# Designing a nanobody against a histidine phosphatase family protein

How can a binder settle into a site crowded with positive charge and polar groups? This site, on a histidine phosphatase family protein from Sphingobacteriaceae, presents arginines, lysines and histidines alongside a tryptophan. Any polar group covered by the binder loses water and needs a replacement partner.

Target sequence: MAKELIIIRHAKSDWGNANLSDFDRPLNKRGRTNAPEMAHRLVKQKIKPQLIVSSNALRAITTAKFFADTWQMPLDEIKQEPRIYEANVRTLLEVVNKLDNKFDQIALFGHNPGLTDLVNYFDGHIDNMPTCSVVLLQFPFNDWAMASEGTAKVLLFDYPKSGED

Starting nanobody: QVQLQESGGGLVQAGGSLRLSCAASGNTFLIEEMGWYRQAPGKEREFVAGIARGVADYADSVKGRFTISRDNAKNTVYLQMNSLKPEDTAVYYCAARGYSERDEYWGQGTQVTVSS

This is the structural model for those sequences.
């Protein structure tokens, strides 16, 4: 089976509280609205992962929990991967290459600029992943370790304001 | 490098209006979002309004009274503040967040004082 990677940037976060570290910044009201909306769009298109992997930064794991809830997936089965937080492309590629091959469809929640750079490394040709954007990538092989430069095809790129004028 | 310069602060009577401006200069193509935060004496800095891709967001305390807008040609964001209350008295900071999540830029602040 071909591998599919659903790359999702965390929803919009709050940065108004000076007493919070970047790691602990929560989603704001717009982020809490956008996350379930974007997840519902994926359900309508019959896009659902077998495994969710997320940065453990609060804004990323909270976004992943909204998606998991909409997908009717257990929240305690979200795999938290600390290496995704503030990761560059090389680190993200290592995470992707070590994904469990028993899962053919995996969602990965993370941060910019690493996620935008990773999509483009895989041949995505996008300018930027806005907050709560989703990129669905398809690879022509059944081994995550083979994911490498230029080996993916973008099947979907969507974000909260897609389709608005 | 991005630099933010606020203007338009001052003293105004309750019920009055002010318009704040924030001009961005430098590598402005790096900016994903711009907004306004404020800090009253003894309080934490709080979100007031933000704008990204033409969509505005507001704190509940200012909704309906304040309007944020952006002039992309001038790389300038504005905050129109109407029906001002003494509780709006604060230093107002322009802020920008980059497409890189590590990139956060702040202005030096402009004082807004609302007297009764």
């Amino acid at each position: 089976m071909a591998k599919e990677l659903i790359i999702i940037r965390h929803a919009k976060s709050d940065w108004g509280n000076a007493n919070l570290s970047d790691f602990d910044r929560p989603l704001n009201k717009r982020g809490r609205t956008n996350a379930p909306e974007m997840a519902h769009r994926l359900v309508k298109q019959k896009i659902k992962p077998q495994l969710i992997v997320s940065s453990n930064a609060l804004r990323a794991i909270t976004t992943a929990k909204f998606f998991a809830d909409t997908w009717q997936m257990p929240l305690d089965e979200i795999k938290q991967e600390p290496r995704i937080y503030e990761a560059n492309v090389r680190t993200l590629l290592e995470v992707v290459n070590k994904l469990d091959n028993k899962f053919d469809q995996i969602a990965l929640f993370g941060h910019n600029p690493g996620l935008t750079d990773l999509v483009n490394y895989f041949d995505g040709h996008i300018d930027n992943m806005p907050t709560c954007s989703v990129v669905l990538l398809q690879f022509p092989f059944n081994d995550w370790a083979m994911a490498s430069e230029g080996t993916a095809k973008v099947l979907l790129f969507d974000y909260p304001k897609s389709g608005e004028d | 490098q991005v630099q933010l310069q606020e203007s338009g602060g001052g003293l105004v009577q309750a019920g009055g209006s002010l318009r704040l401006s924030c001009a961005a200069s430098g590598n402005t193509f790096l900016i994903e979002e711009m907004g306004w935060y404020r800090q009253a004496p003894g309080k934490e800095r709080e979100f007031v309004a933000g704008i990204a891709r033409g969509v505005a967001d507001y704190a509940d305390s200012v909704k309906g009274r304040f309007t944020i807008s952006r002039d992309n040609a001038k790389n300038t964001v504005y905050l129109q503040m109407n029906s001002l209350k003494p509780e709006d008295t604060a230093v107002y900071y322009c802020a920008a967040r980059g497409y890189s999540e590590r990139d956060e830029y702040w202005g030096q602040g402009t004082q807004v004082t609302v007297s009764s």

All structures and binding effects here come from computation, and none is an experimental finding. Numbering is sequential along each chain.

Initially, binder E101 in CDR3 forms salt bridges with target R9 and R59 and hydrogen bonds with target H10, H111 and N112. Binder E32, E33 and D57 pair with target R9, K12 and R30, respectively, while several side chains gather around target W15. Each variant is made from, and compared with, the best so far, called the working design.

## R102→S

Q: What does R102→S do in CDR3?

A: It is predicted to be very harmful. Arginine only grazes target E86, yet with serine the binder cannot be placed reliably. Serine may be too short, though so faint a contact hardly explains the loss.

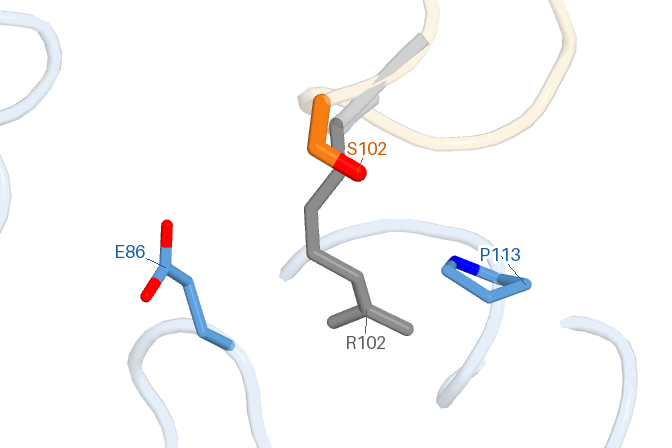
R102→S on the earlier design's pose near target E86 and P113, with the old side chain gray, the new one orange and target residues blue. Only one of the repeated predictions is pictured each time, with dashes for its possible hydrogen bonds; the text goes by what most predictions agree on, which may be fewer bonds.

## A52→E

Q: How does A52→E fare in CDR2?

A: It comes out ahead in the prediction. Alanine has no steady partner, whereas glutamate forms a salt bridge with target K12, probably benefiting from both reach and opposite charge. E52 joins the working design.

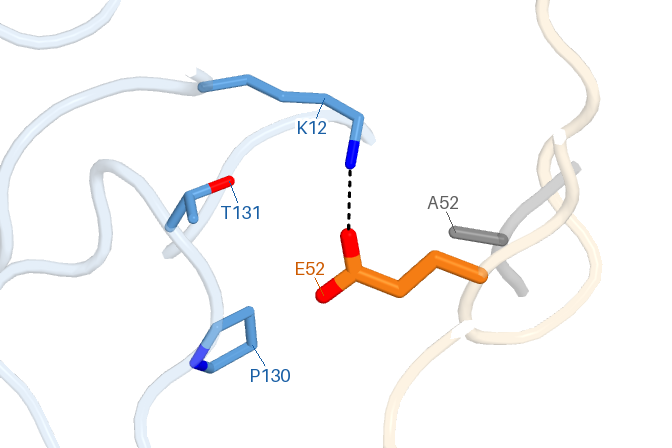
A52→E with target K12, P130 and T131.

## R102→K

Q: What follows from R102→K in CDR3?

A: Computed binding is about level. In the working design, arginine now packs and forms a salt bridge with target E86, and lysine, also long and positive, does the same. R102 stays.

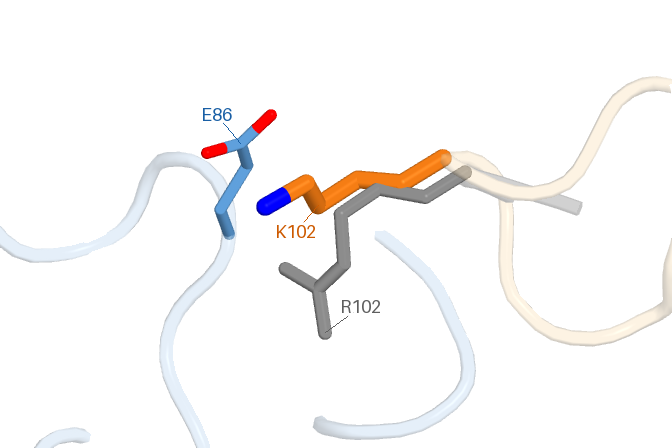
R102→K beside target E86.

## A96→R

Q: What is the effect of A96→R at the base of CDR3?

A: Computed binding goes down sharply. Either residue merely brushes target W15, while binder Y99 shifts from target N128 to P113. The bulky arginine may disturb the loop without gaining a useful partner.

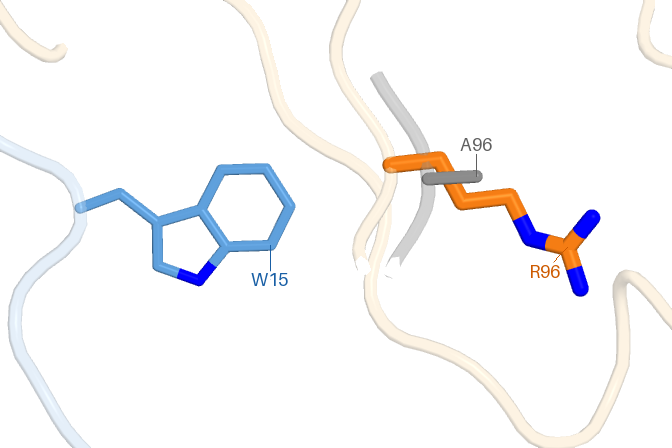
A96→R near target W15.

## A56→D

Q: How does A56→D compare in CDR2?

A: It is predicted to be harmless but no improvement, so A56 remains. Alanine lightly touches target R30, and aspartate finds no steady partner. A new salt bridge between binder D60 and target K29 brings no net gain.

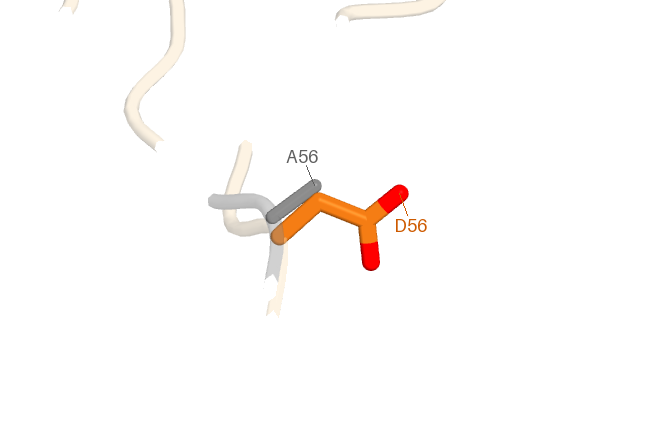
A56→D, with no target residue close enough to be drawn.

## Y99→F

Q: What happens when Y99→F removes a hydroxyl from CDR3?

A: The prediction is essentially unchanged. Both rings rest against target N128, suggesting that the hydroxyl contributes little. The working design keeps tyrosine.

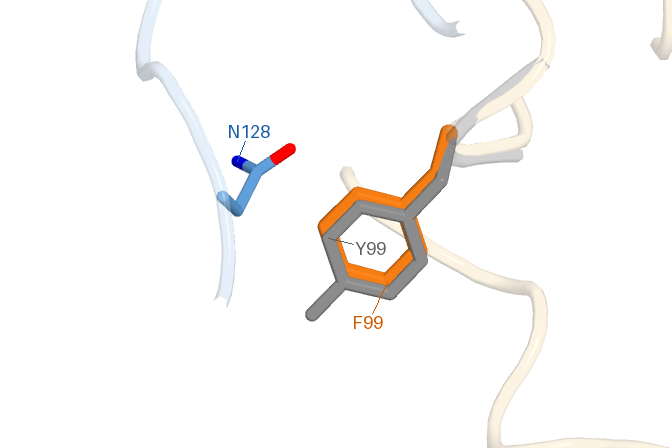
Y99→F beside target N128.

## D57→I

Q: Where does D57→I leave this CDR2 position?

A: The variant comes out far behind in the prediction. Aspartate packs against target R30 and forms a salt bridge with it, but isoleucine yields no dependable binding arrangement. A hydrocarbon cannot balance arginine's charge, which probably explains the loss.

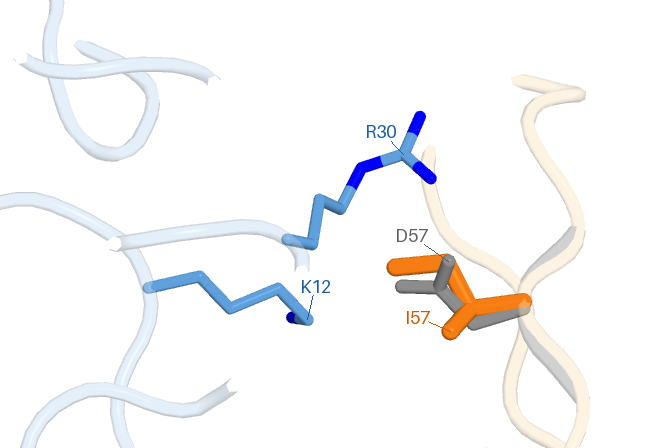
D57→I on the earlier design's pose, with target K12 and R30.

## Y99→H

Q: What does Y99→H do to CDR3?

A: It is inferior by the score. Histidine keeps tyrosine's packing on target N128 and adds hydrogen bonds to it and, through the backbone, to target N112. However, binder E101 loses its hydrogen bond to target H111, so the smaller, more polar ring may unsettle a more valuable contact.

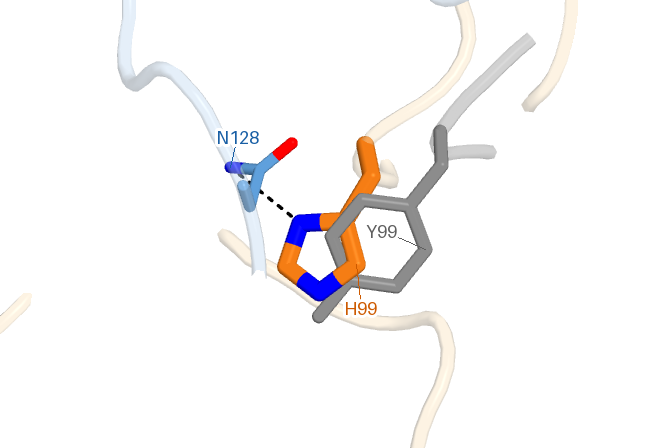
Y99→H beside target N128.

## E104→F

Q: How does E104→F fare late in CDR3?

A: Computed binding goes up, and F104 is carried forward. Glutamate has no steady contact in the working design, while phenylalanine packs on target W15, whose broad ring plausibly suits an aromatic partner. In the binder's framework, F47 also meets that tryptophan and Y37 gains a hydrogen bond to the target G16 backbone, although binder A95 loses its packing.

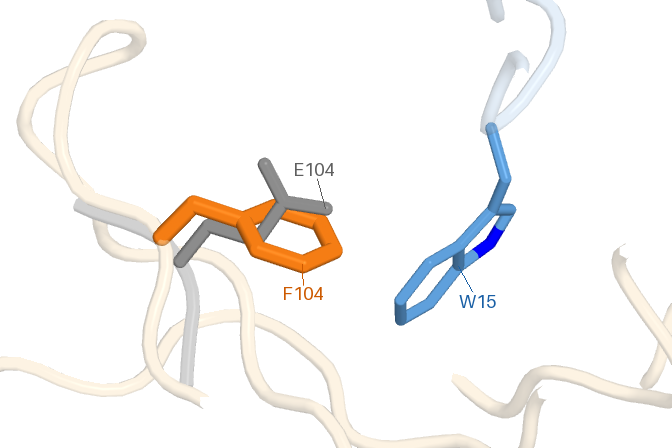
E104→F beside target W15.

## R97→K

Q: What comes of R97→K in CDR3?

A: It is predicted to be harmful. Both residues pack on target W15 and lie near a like charge, target R25 for arginine and R9 for lysine. Binder E33 and Y37 lose hydrogen bonds around the tryptophan, suggesting that arginine's flat tip better organizes this cluster.

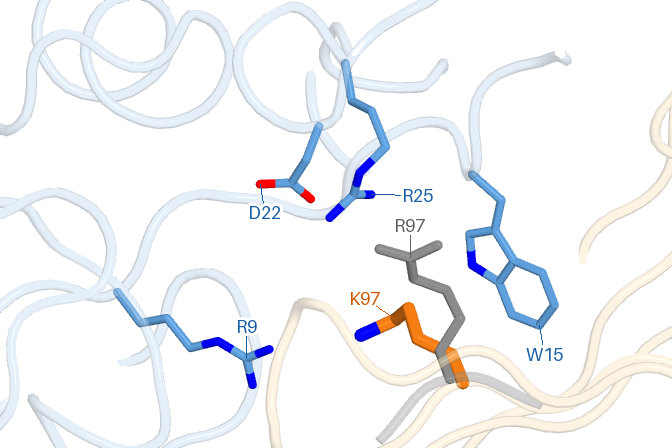
R97→K with target R9, W15, D22 and R25.

## R102→Q

Q: What does R102→Q change for CDR3?

A: The two designs roughly tie in the prediction, and R102 stays. Glutamine gives up the salt bridge but still packs on target E86. Taken with serine and lysine, this suggests that length matters more here than charge.

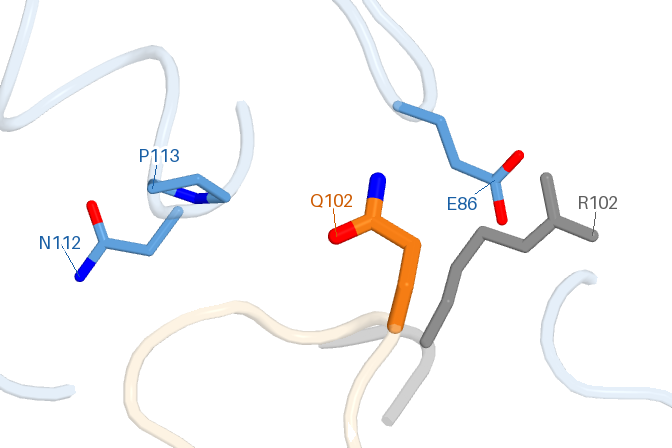
R102→Q with target E86, N112 and P113.

## V55→P

Q: How does CDR2 respond to V55→P?

A: Computed binding barely moves. Proline packs on target R30 as valine does. Binder R97 loses packing on target W15, and binder E101 a backbone bond to target N112, at no evident cost. Proline is not adopted.

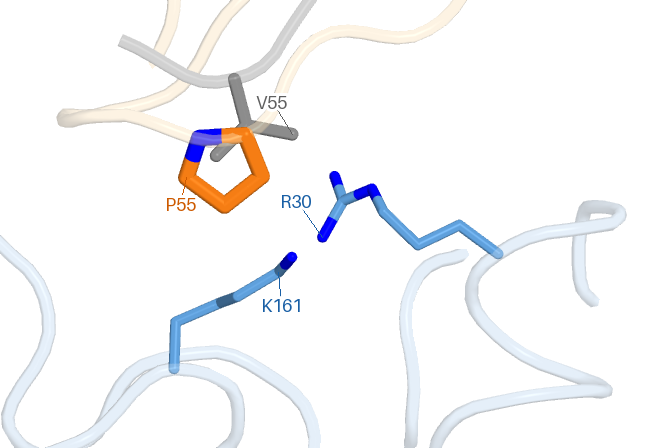
V55→P with target R30 and K161.

## F104→I

Q: What is the result of F104→I in CDR3?

A: It comes out behind in the prediction. Isoleucine still packs on target W15, but binder F47 and Y37 lose their packing and hydrogen bond there, respectively. A branched chain may support these neighbors less well than a flat ring.

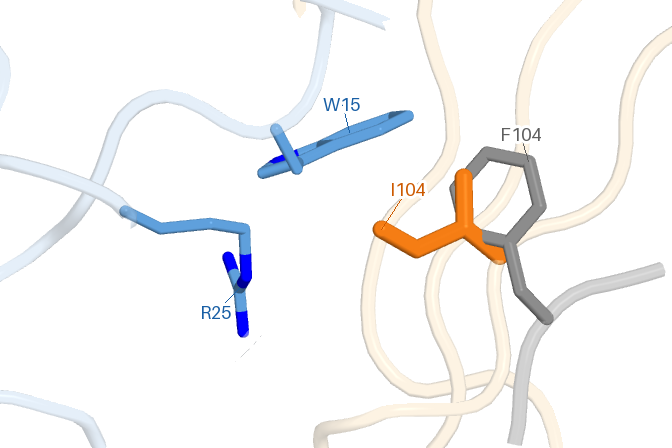
F104→I with target W15 and R25.

## Y99→S

Q: How does Y99→S compare in CDR3?

A: It is far inferior by the score. Tyrosine's packing on target N128 gives way to glancing contacts with target R9, N112, P113 and N128, and binder R102 stops packing on target E86. Alongside phenylalanine and histidine, this points to a need for a large, mostly nonpolar ring.

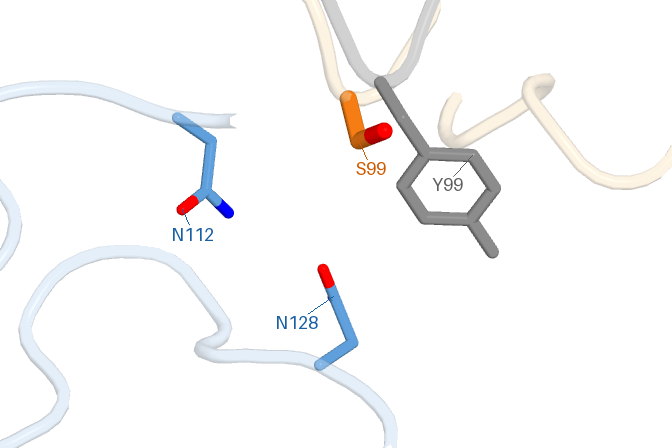
Y99→S with target N112 and N128.

## F104→L

Q: What does F104→L do in CDR3?

A: Computed binding goes down. Phenylalanine's packing on target W15 disappears, with leucine making no steady contact, and binder Y37 loses its bond to the target G16 backbone. Hydrophobicity alone appears insufficient.

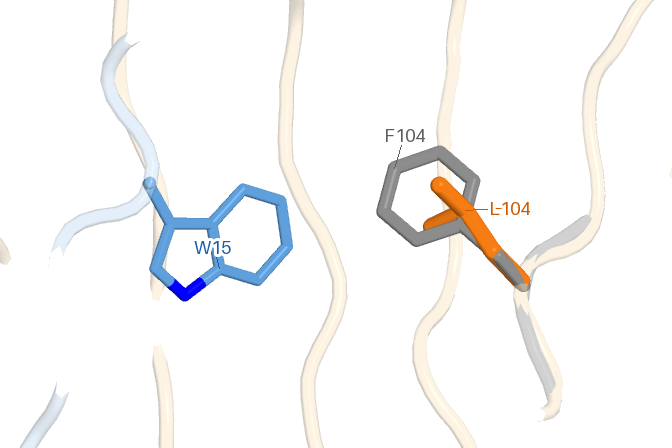
F104→L near target W15.

## V55→G

Q: What follows from V55→G in CDR2?

A: It is predicted to be helpful, and G55 enters the working design. Glycine gives up most of valine's contact with target R30, but binder G54 gains a backbone hydrogen bond to that arginine, and binder E52 packs on target K12 and R30. Glycine's small size and flexibility may let its neighbors settle closer than valine or proline allows.

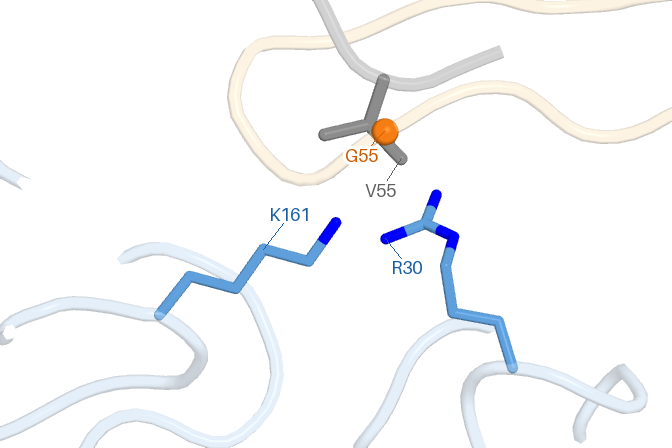
V55→G with target R30 and K161.

## F104→L revisited

Q: How does F104→L fare in the current working design?

A: It is again inferior by the score. Leucine only skims target W15, where phenylalanine packs, reinforcing the inferred preference for an aromatic ring.

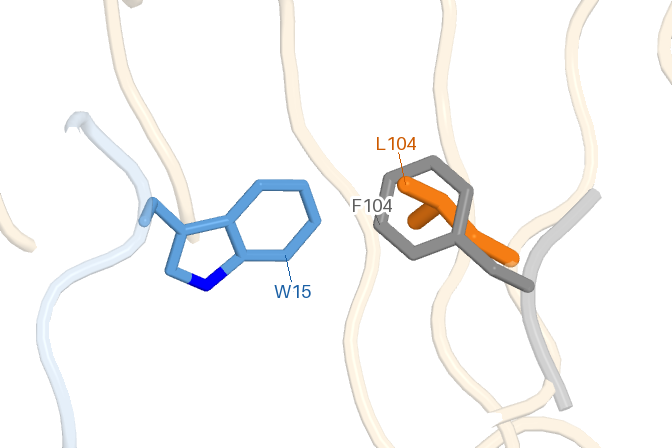
F104→L beside target W15.

## G35→I

Q: What is the effect of G35→I in CDR1?

A: It is predicted to be harmful. Glycine lies just within reach of target W15, while isoleucine makes no steady contact. Binder E33 and Y37 lose hydrogen bonds to the tryptophan, so the added bulk probably crowds the surrounding cluster.

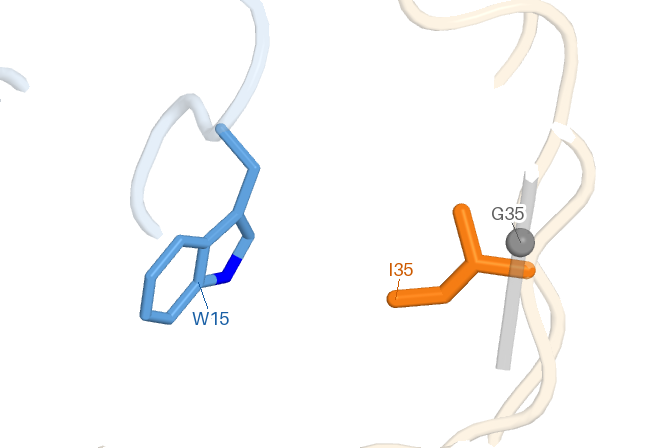
G35→I near target W15.

## The resulting design

The best design overall carries A52→E/V55→G/E104→F. It comes out far ahead of the start in the prediction, with a confidently modelled interface.

Final sequence: QVQLQESGGGLVQAGGSLRLSCAASGNTFLIEEMGWYRQAPGKEREFVAGIERGGADYADSVKGRFTISRDNAKNTVYLQMNSLKPEDTAVYYCAARGYSERDFYWGQGTQVTVSS

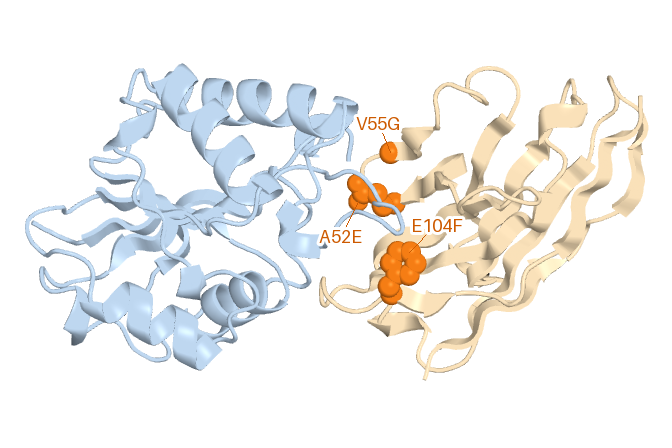
The final complex, with the target pale blue, the binder pale orange and side chains that differ from the start as orange spheres.

## What this target wants

The predictions favor acidic side chains that reach the target's basic residues. Binder E101 sits among target R9, R59, H10 and H111, while binder E32 and E33 pair with target R9 and K12, though none of these glutamates is tested by substitution. Binder D57 and E52 both form salt bridges with target R30 in the final model, with glycine preferred nearby at 55.

Around target W15, the predictions favor an aromatic ring at binder position 104, supported by Y37 and F47, with arginine at 97 and small residues at 35 and 96. Position 99 suits tyrosine or phenylalanine against target N128, and 102 suits a long polar side chain against target E86.

They disfavor bulk at 35 or 96, serine at 99 or 102, histidine at 99, lysine at 97, aliphatic replacements at 104, and a hydrocarbon in place of D57.